# A nanobody against the helices and N-terminal strand of a RelE/ParE toxin

The binder covers two helices and the N-terminal strand of a type II toxin-antitoxin system RelE/ParE family toxin from Xanthomonadaceae. Much of this surface is hydrophobic, with glutamates and an asparagine along its edges. Every structure and outcome here reflects how a structure prediction model sees the interface, and none comes from a laboratory measurement.

Target sequence: MTTIVIAAQVERDFERILAHLSAHETSDSIGRVEDIVTAVNVLANNPRIGRRADTQRCELVIGRDRLGHLALYAYDPFKDEVVILAIRSQKESGYRSA

Starting nanobody: QVQLQESGGGLVQAGGSLRLSCAASGTISSIIYSGWYRQAPGKERELVAGITSGGSTYYADSVKSRFTISRDNAKNTVYLQMNSLKPEDTAVYYCAALTADGRLYLYWGQGTQVTVSS

Predicted starting complex, target first:
């Protein structure tokens, strides 16, 4: 079973995402967190379902609306790990620097 | 596994204060986020306040400056200090924890009732 590893940047990304949700859409905040959890966990059984972002990294689309998110990740087949590198909302212009 | 137990709810008059507690047990070192949510009758559950494992906090606009989230690591307990309570704060308050341990998991407590009378 492939394991999910969370990079330190993702904890800071969660802080930013939760702050944004609390400022804009309180009724959506539970659904958005649950969407992130569900989507990231799907990678444990499907590490290659994200679209390729570059030669080493993939991007997973989370949700379908203006409150959707993207997760940047890499799959390490030697360790059988999916490393979540960053998460952002679709409204943001890019990921925060690693 | 993480288990969450809320306490501290009750009946209070408008303008009063309550402190909610959320005690965590189990594999608590894997918690990356803890939060307080609330649900009034007929409404959806909404985010009230949260705290990351690094200590950063955030609040819904409706409670900002009145509510404070904090953590006591020695007791593995997250608190929500609620001051200047209003009738519209009446709800069941739930704590939640997000863990990262090979997978992501979201855990919920059973909830504690807060009732603010005018």
């Amino acid at each position: 079973m492939t394991t999910i590893v969370i990079a330190a940047q993702v904890e800071r990304d969660f802080e930013r995402i939760l702050a944004h949700l609390s400022a804009h859409e309180t009724s959506d905040s539970i659904g958005r967190v649950e969407d992130i959890v569900t989507a990231v966990n799907v990678l444990a059984n499907n590490p290659r379902i994200g679209r390729r972002a570059d030669t080493q990294r993939c991007e997973l689309v989370i949700g379908r609306d203006r409150l959707g998110h993207l997760a940047l990740y890499a799959y390490d087949p030697f360790k059988d790990e999916v490393v979540i590198l960053a998460i952002r909302s679709q409204k943001e212009s890019g990921y925060r620097s690693a | 596994q993480v288990q969450l137990q809320e306490s501290g709810g009750g009946l209070v008059q408008a303008g009063g204060s309550l402190r909610l507690s959320c005690a965590a047990s189990g594999t608590i070192s894997s918690i990356i986020y803890s939060g307080w949510y609330r649900q009034a009758p007929g409404k959806e559950r909404e985010l009230v306040a949260g705290i990351t494992s690094g200590g950063s906090t955030y609040y819904a606009d409706s409670v900002k400056s009145r509510f404070t989230i904090s953590r006591d690591n020695a007791k593995n307990t997250v608190y929500l200090q609620m001051n200047s309570l209003k009738p519209e704060d009446t709800a069941v308050y739930y704590c939640a924890a997000l863990t990262a341990d090979g997978r992501l998991y979201l855990y919920w407590g059973q909830g504690t009732q807060v009732t603010v009378s005018s």

Numbering is sequential along each chain and follows no antibody scheme. Changes are always in the binder. Each candidate is made from, and compared with, the best design so far, called the reference.

## CDR3 and CDR2 across the two helices

What follows from G102I, R103H and L104M, all in CDR3?

Prediction: The candidate is predicted to bind more weakly and is set aside. I102 keeps the backbone hydrogen bond to target I4. M104 keeps leucine's contacts with target I6, V37, V40 and N41, and adds F14. Where R103 lay against target N41, the shorter histidine only grazes it. That looser fit may matter, but the changes cannot be separated.

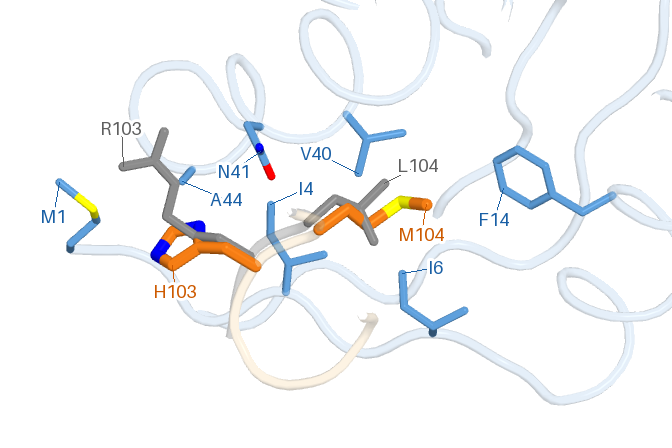
L104M and R103H near target F14, V40 and N41, with old side chains gray, new ones orange and target residues blue. The close-ups each come from a single predicted structure, whose polar contacts are dashed; the discussion ignores those that don't recur across predictions.

How does the binder fare with S53D and Y58K in CDR2 and L104F in CDR3?

Prediction: It is predicted to bind much more weakly, and the reference stays. No reliable binding position emerges, so only the old contacts offer clues. S53 hydrogen-bonded to target E11, which aspartate could repel. Y58 covered target L18 and A19, a poor setting for a charge, and phenylalanine might crowd the site L104 filled beside target I6, V37 and V40.

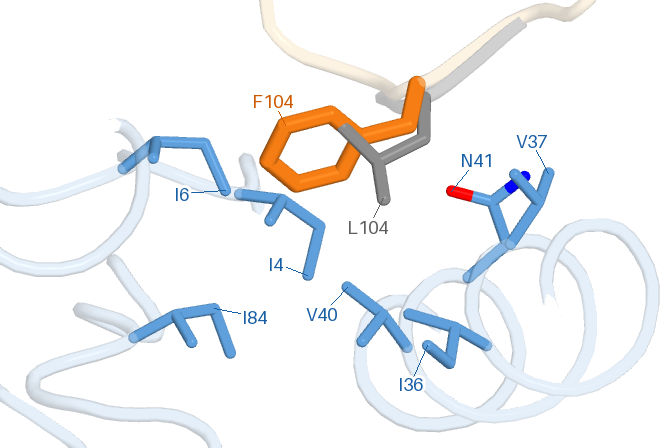
L104F laid onto the reference pose, among target I6, V37, V40 and N41.

What about T52K and Y58I in CDR2, together with L106K in CDR3?

Prediction: The predicted effect is strongly negative, and the changes are dropped. The binder cannot be placed with confidence. T52 sat against target E15, and L106 brushed target V33 and E34, so nearby glutamates evidently do not guarantee that lysines help. Losing the ring over target L18 and A19 is one possible cause.

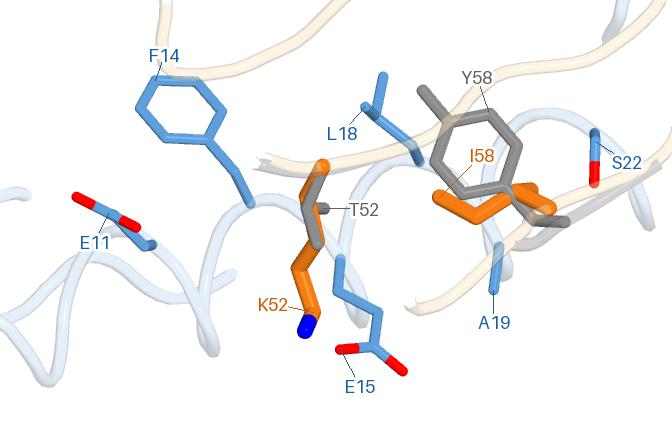
Y58I and T52K laid onto the reference pose, near target E15, L18 and A19.

## CDR3 between the helices and the strand

Does L98I, in CDR3, make a difference?

Prediction: Predicted binding is about the same, so L98 stays. Isoleucine rests against target F14 just as leucine did, and the binder's framework L47 gains contact with target L18. Either of these similarly sized aliphatic side chains seems to suit the aromatic ring.

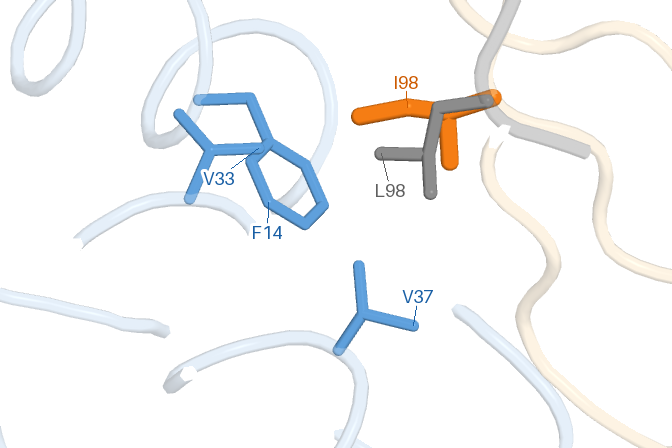
L98I beside target F14, V33 and V37.

What happens when CDR3 takes L98Y, L104I and L106I?

Prediction: This candidate is predicted to bind more weakly and is not kept. Y98 leaves target F14 for V33 and V37. I104 holds leucine's contacts and adds target F14, while I106 settles against target V37. The binder's R103 also gains a hydrogen bond to the target N41 backbone. These gains do not explain the decline, though tyrosine may fit less well than leucine.

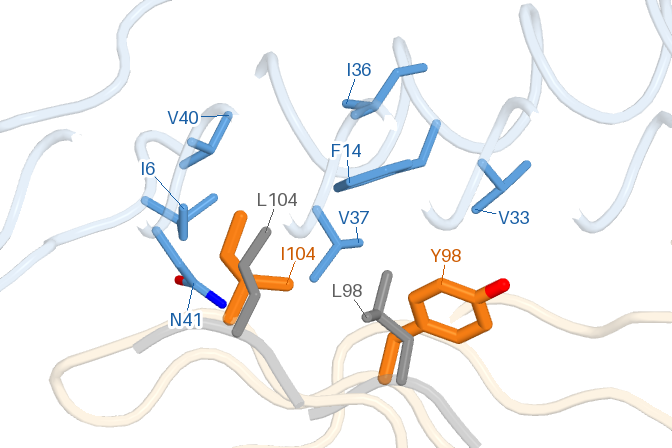
L104I and L98Y near target F14, V33, V37 and V40.

What does G102M, in CDR3, do alone?

Prediction: The predicted effect is neutral, and glycine is retained. Methionine preserves the backbone hydrogen bond to target I4 and adds a side-chain contact with T3. Elsewhere, gains at target L18, S22 and S27 come with losses at F14 and E15. The position appears to have room for a side chain without benefiting from this one.

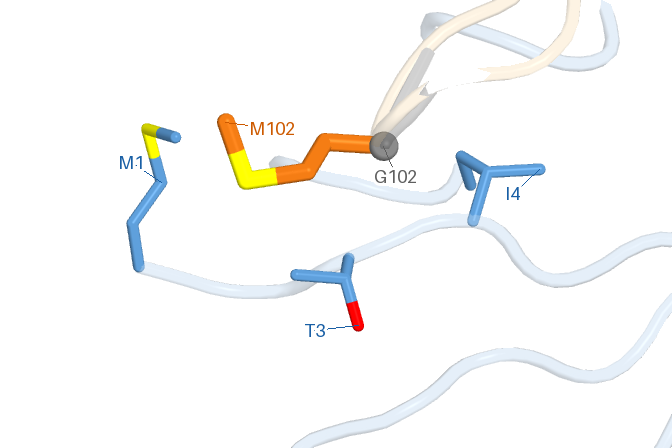
G102M beside target M1, T3 and I4.

And if G102M is joined by S56H in CDR2 and R103K in CDR3?

Prediction: Together they are predicted to bind more weakly, leaving the reference in place. H56 touches and hydrogen-bonds to target E15 as serine did, K103 takes over arginine's contact with target N41, and M102 again reaches target T3. Since G102M alone is neutral, suspicion falls on the other changes or the combination, but the contacts show no cause.

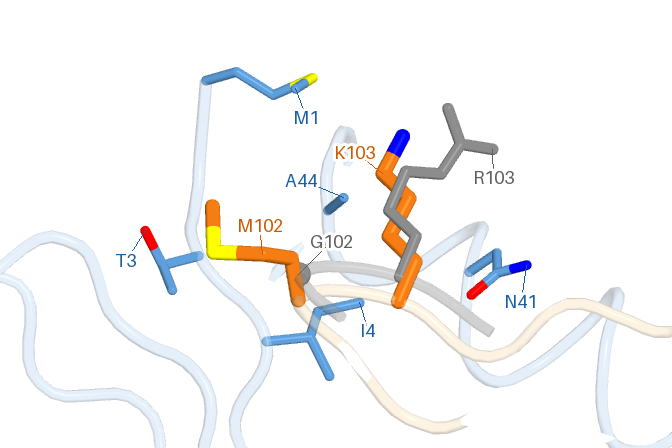
R103K and G102M near target T3, I4 and N41.

## The glutamate edge and the CDR3 tip

How does S53D, in CDR2, fare by itself?

Prediction: Predicted binding is essentially unchanged, and S53 stays. Serine's hydrogen bond to target E11 gives way to a close approach of like charges. That would usually be unfavorable, but water may screen the repulsion. S53D alone therefore does not account for the large predicted loss it showed with Y58K and L104F.

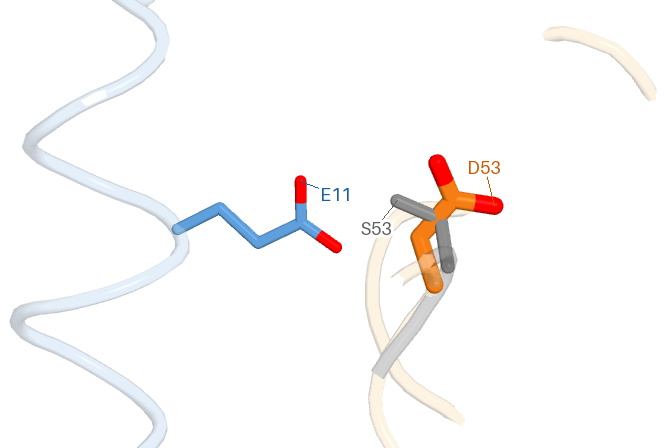
S53D next to target E11.

What comes of T52S and Y58F in CDR2, with A100F in CDR3?

Prediction: The candidate is predicted to bind more tightly and becomes the reference. Alanine 100 touched only target I6, whereas phenylalanine spreads over I4, V5 and I6. F58 still covers target L18 and A19 without the hydroxyl, and S52 loses threonine's steady contact with target E15. The backbone hydrogen bond from binder G102 to target I4 also goes. Wider hydrophobic coverage of the strand is a plausible source of the gain, though no change is isolated.

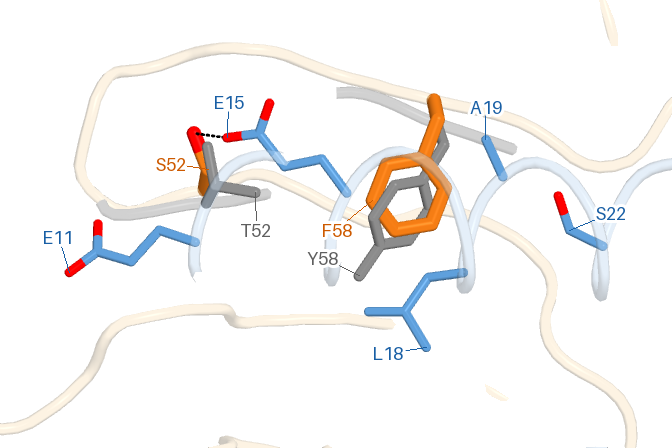
Y58F and T52S near target E15, L18 and A19.

Does R103L, in CDR3, alter the picture?

Prediction: No clear change in binding is predicted, so the reference stands. Arginine lay against target N41 and A44, while leucine meets N41 and M1. Other binder residues lose contacts with target V5, E11 and F14. A positive charge seems unnecessary at this position.

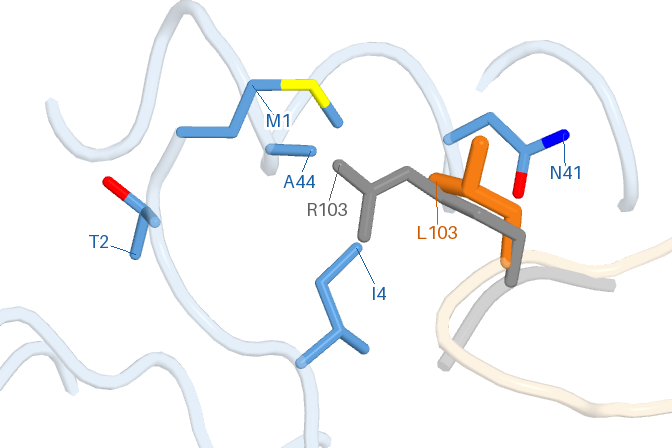
R103L near target M1, N41 and A44.

What if R103L comes with S30G in CDR1 and S56V in CDR2?

Prediction: The predicted effect is positive, and all three changes are carried forward. V56 sits against target E15, which serine only skimmed in the reference, perhaps using the glutamate's nonpolar stem. L103 stays on target N41, and position 30 makes no steady contact before or after. R103L alone is neutral, so the gain probably involves valine's fit, glycine's effect on the loop, or the combination.

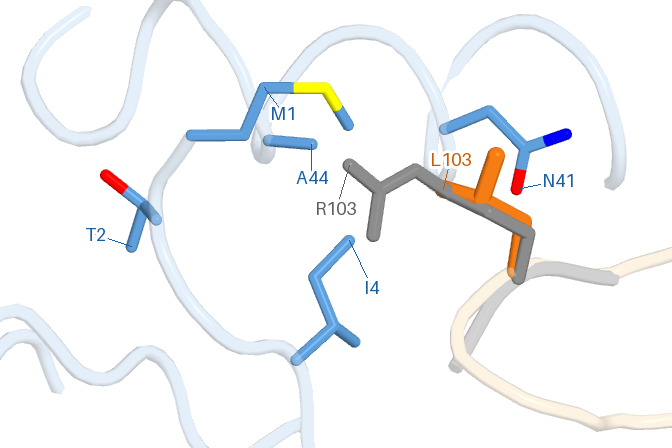
R103L with target I4, N41 and A44 nearby.

## The CDR loops around the helix faces

How do S53I in CDR2 and G102T and L106M in CDR3 turn out?

Prediction: The binder is predicted to bind far more weakly, and none of them is kept. I53 cannot make serine's hydrogen bond and only grazes target E11. T102 remains marginal at the strand, M106 gains a firmer contact with target V33, and binder I32 loses target F14. S53D gave up that hydrogen bond with no predicted cost, so its loss alone is unlikely to explain so large a drop.

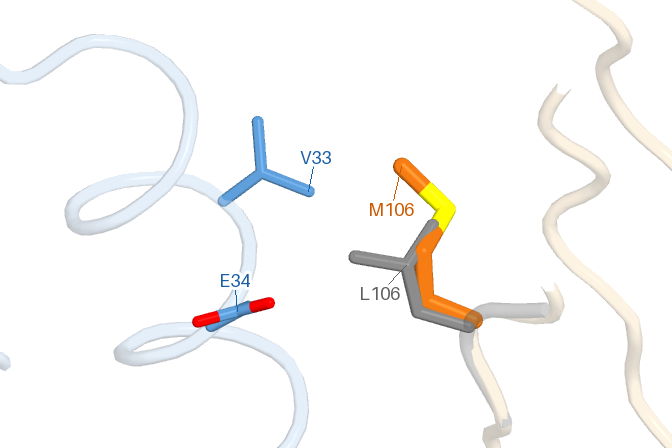
L106M beside target V33 and E34.

What is the effect of Y33D, in CDR1?

Prediction: This design is predicted to bind more tightly and takes over as the reference. Aspartate touches target L18 as tyrosine did, and binder L104 regains target F14. The change is isolated, so it earns the credit, yet an acid beside a leucine is no obvious match. Removing the bulky ring may let neighboring residues settle, but the contacts leave the reason uncertain.

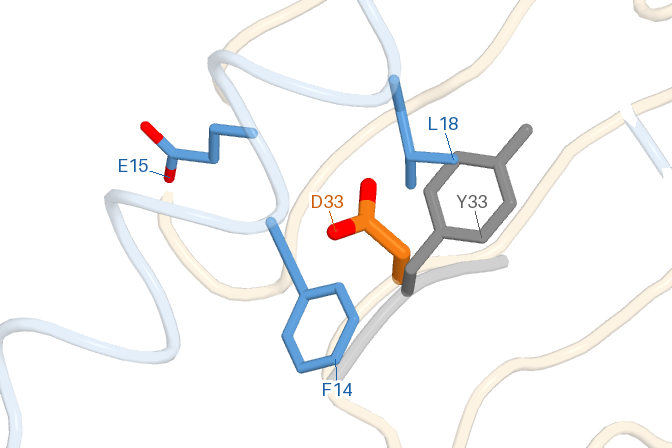
Y33D near target F14, E15 and L18.

What results from D33T in CDR1, S52N in CDR2 and F100W in CDR3?

Prediction: The predicted effect is sharply negative, so the reference holds. T33 nearly loses target L18. In the reference, S52 has come to touch and hydrogen-bond to target E15, and N52 loses that bond and most of the contact. W100 adds target V5 and a hydrogen bond to the I4 backbone. Any gain on the strand appears to be outweighed, possibly by the looser hold on the helix.

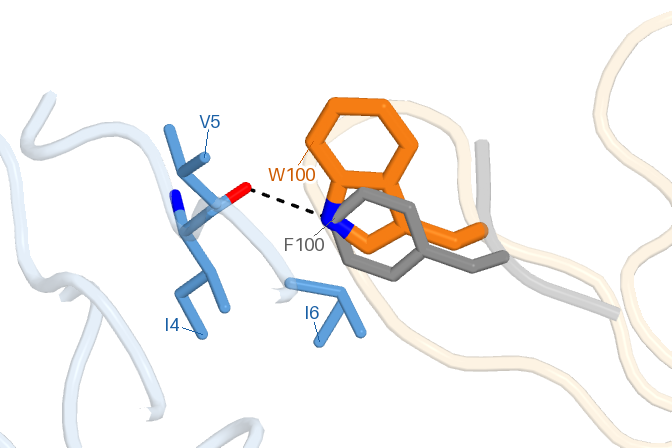
F100W along target I4, V5 and I6.

How does CDR3 respond to L98F, F100R and L104Q?

Prediction: The candidate is predicted to bind much more weakly and is discarded. It has no dependable modelled position on the target. In the reference, L98 meets target F14, F100 covers I4 and I6, and L104 lies among F14, V37 and V40. Bringing a charge and a polar amide to this hydrophobic patch is a likely cause, and the larger F98 may contribute.

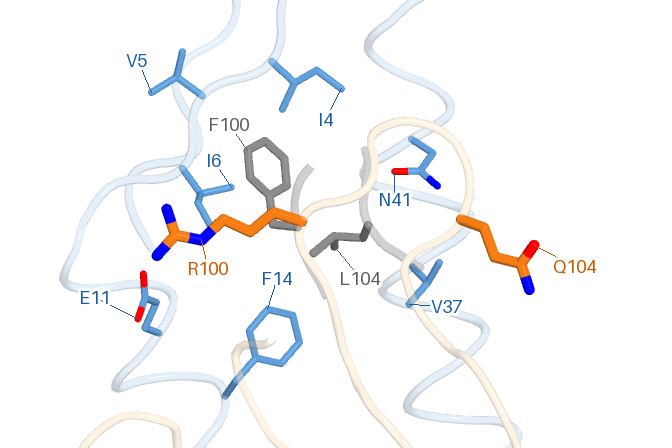
L104Q and F100R laid onto the reference pose, near target I4, I6, F14 and V37.

What do S52F and Y59N in CDR2 do alongside L106S in CDR3?

Prediction: Their predicted effect is negative, and they are not adopted. F52 spreads across target F14, E15 and L18 but cannot keep serine's hydrogen bond to E15. N59, like tyrosine, only brushes target S22. S106 gains a hydrogen bond to target E34, while binder I32 loses target E11. A large ring at 52 may disturb the fit despite touching more of the helix.

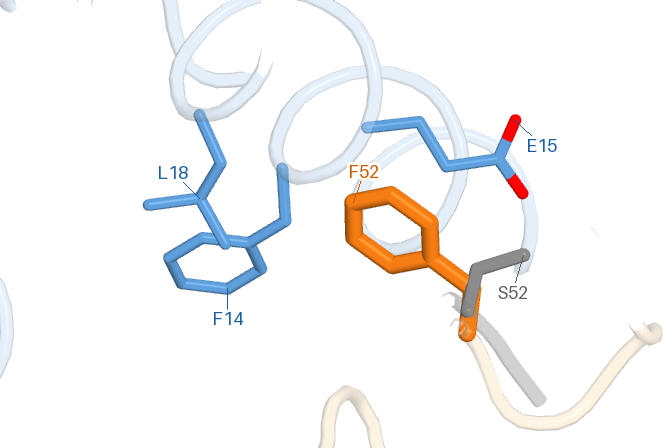
S52F against target F14, E15 and L18.

Where do D33E in CDR1, F58Y in CDR2 and L106F in CDR3 lead?

Prediction: The candidate is predicted to bind about as tightly as the reference, which stays. E33 keeps target L18, reaches F14 and E15, and hydrogen-bonds to the E15 backbone, but also brings its charge close to that glutamate's. Y58 covers the same target L18 and A19. F106 rests more fully on target V33 and E34, while binder I32 loses target F14. Gains and costs may cancel.

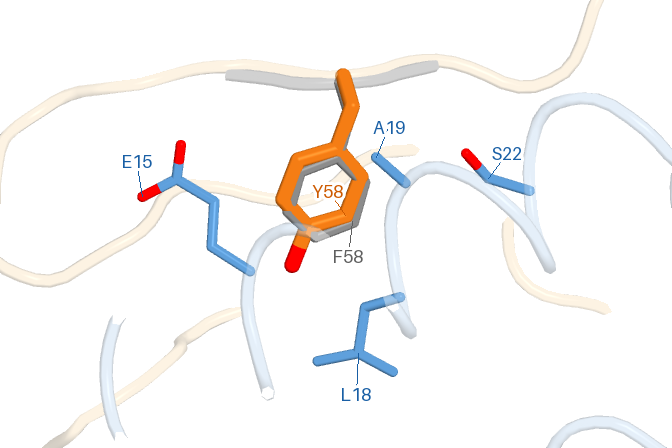
F58Y near target L18, A19 and S22.

What happens with I32M in CDR1, F58Y in CDR2 and L103W in CDR3?

Prediction: This combination is predicted to bind more weakly and is left behind. M32 keeps target E11 and F14 and adds I6. W103 extends from target N41 to M1 and A44, and Y58 retains the contacts of phenylalanine. F58Y also appears in a neutral candidate, which points tentatively toward M32 or W103, though their added contacts do not explain the loss.

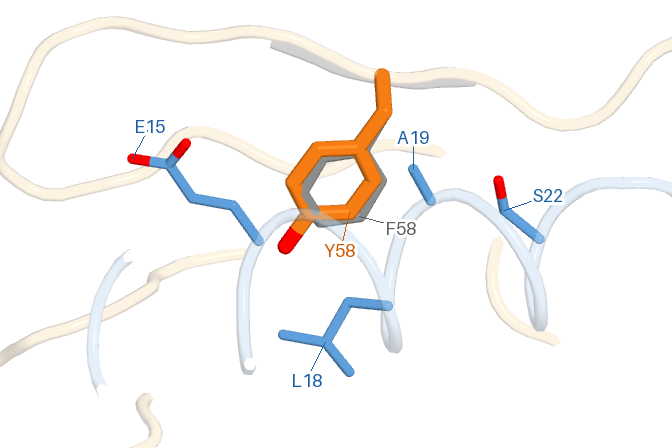
F58Y over target L18 and A19.

## The interface as a whole

The best design carries S30G, Y33D, T52S, S56V, Y58F, A100F and R103L. It is predicted to bind much more tightly than the starting nanobody, with a confidently modelled interface.

Its sequence: QVQLQESGGGLVQAGGSLRLSCAASGTISGIIDSGWYRQAPGKERELVAGISSGGVTFYADSVKSRFTISRDNAKNTVYLQMNSLKPEDTAVYYCAALTFDGLLYLYWGQGTQVTVSS

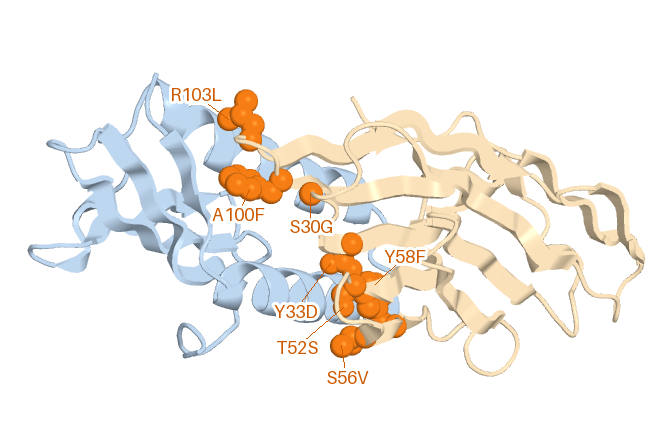
The final complex, with the target pale blue, the binder pale orange and side chains that differ from the start as orange spheres.

The predictions favor a hydrophobic CDR3. Leucine or isoleucine at 98 meets target F14, phenylalanine at 100 covers target I4 and I6, and leucine at 104 lies among target F14, V37 and V40, with its backbone hydrogen-bonded to N41. Position 103 accepts leucine or arginine against N41.

Along the first helix, they favor binder I32 against target E11 and F14, aspartate over tyrosine at 33, and an aromatic ring at 58 over target L18 and A19. Small side chains, S52 and V56, flank target E15. The framework completes the interface, with L47 on target L18 and S22, and Y37, R45 and W108 on target I30.

The predictions discourage charged or polar replacements at 100 and 104, removing the ring at 58, and larger side chains at 52, although each warning rests on changes made in groups. Extra contacts alone are a poor guide to tighter predicted binding on this target.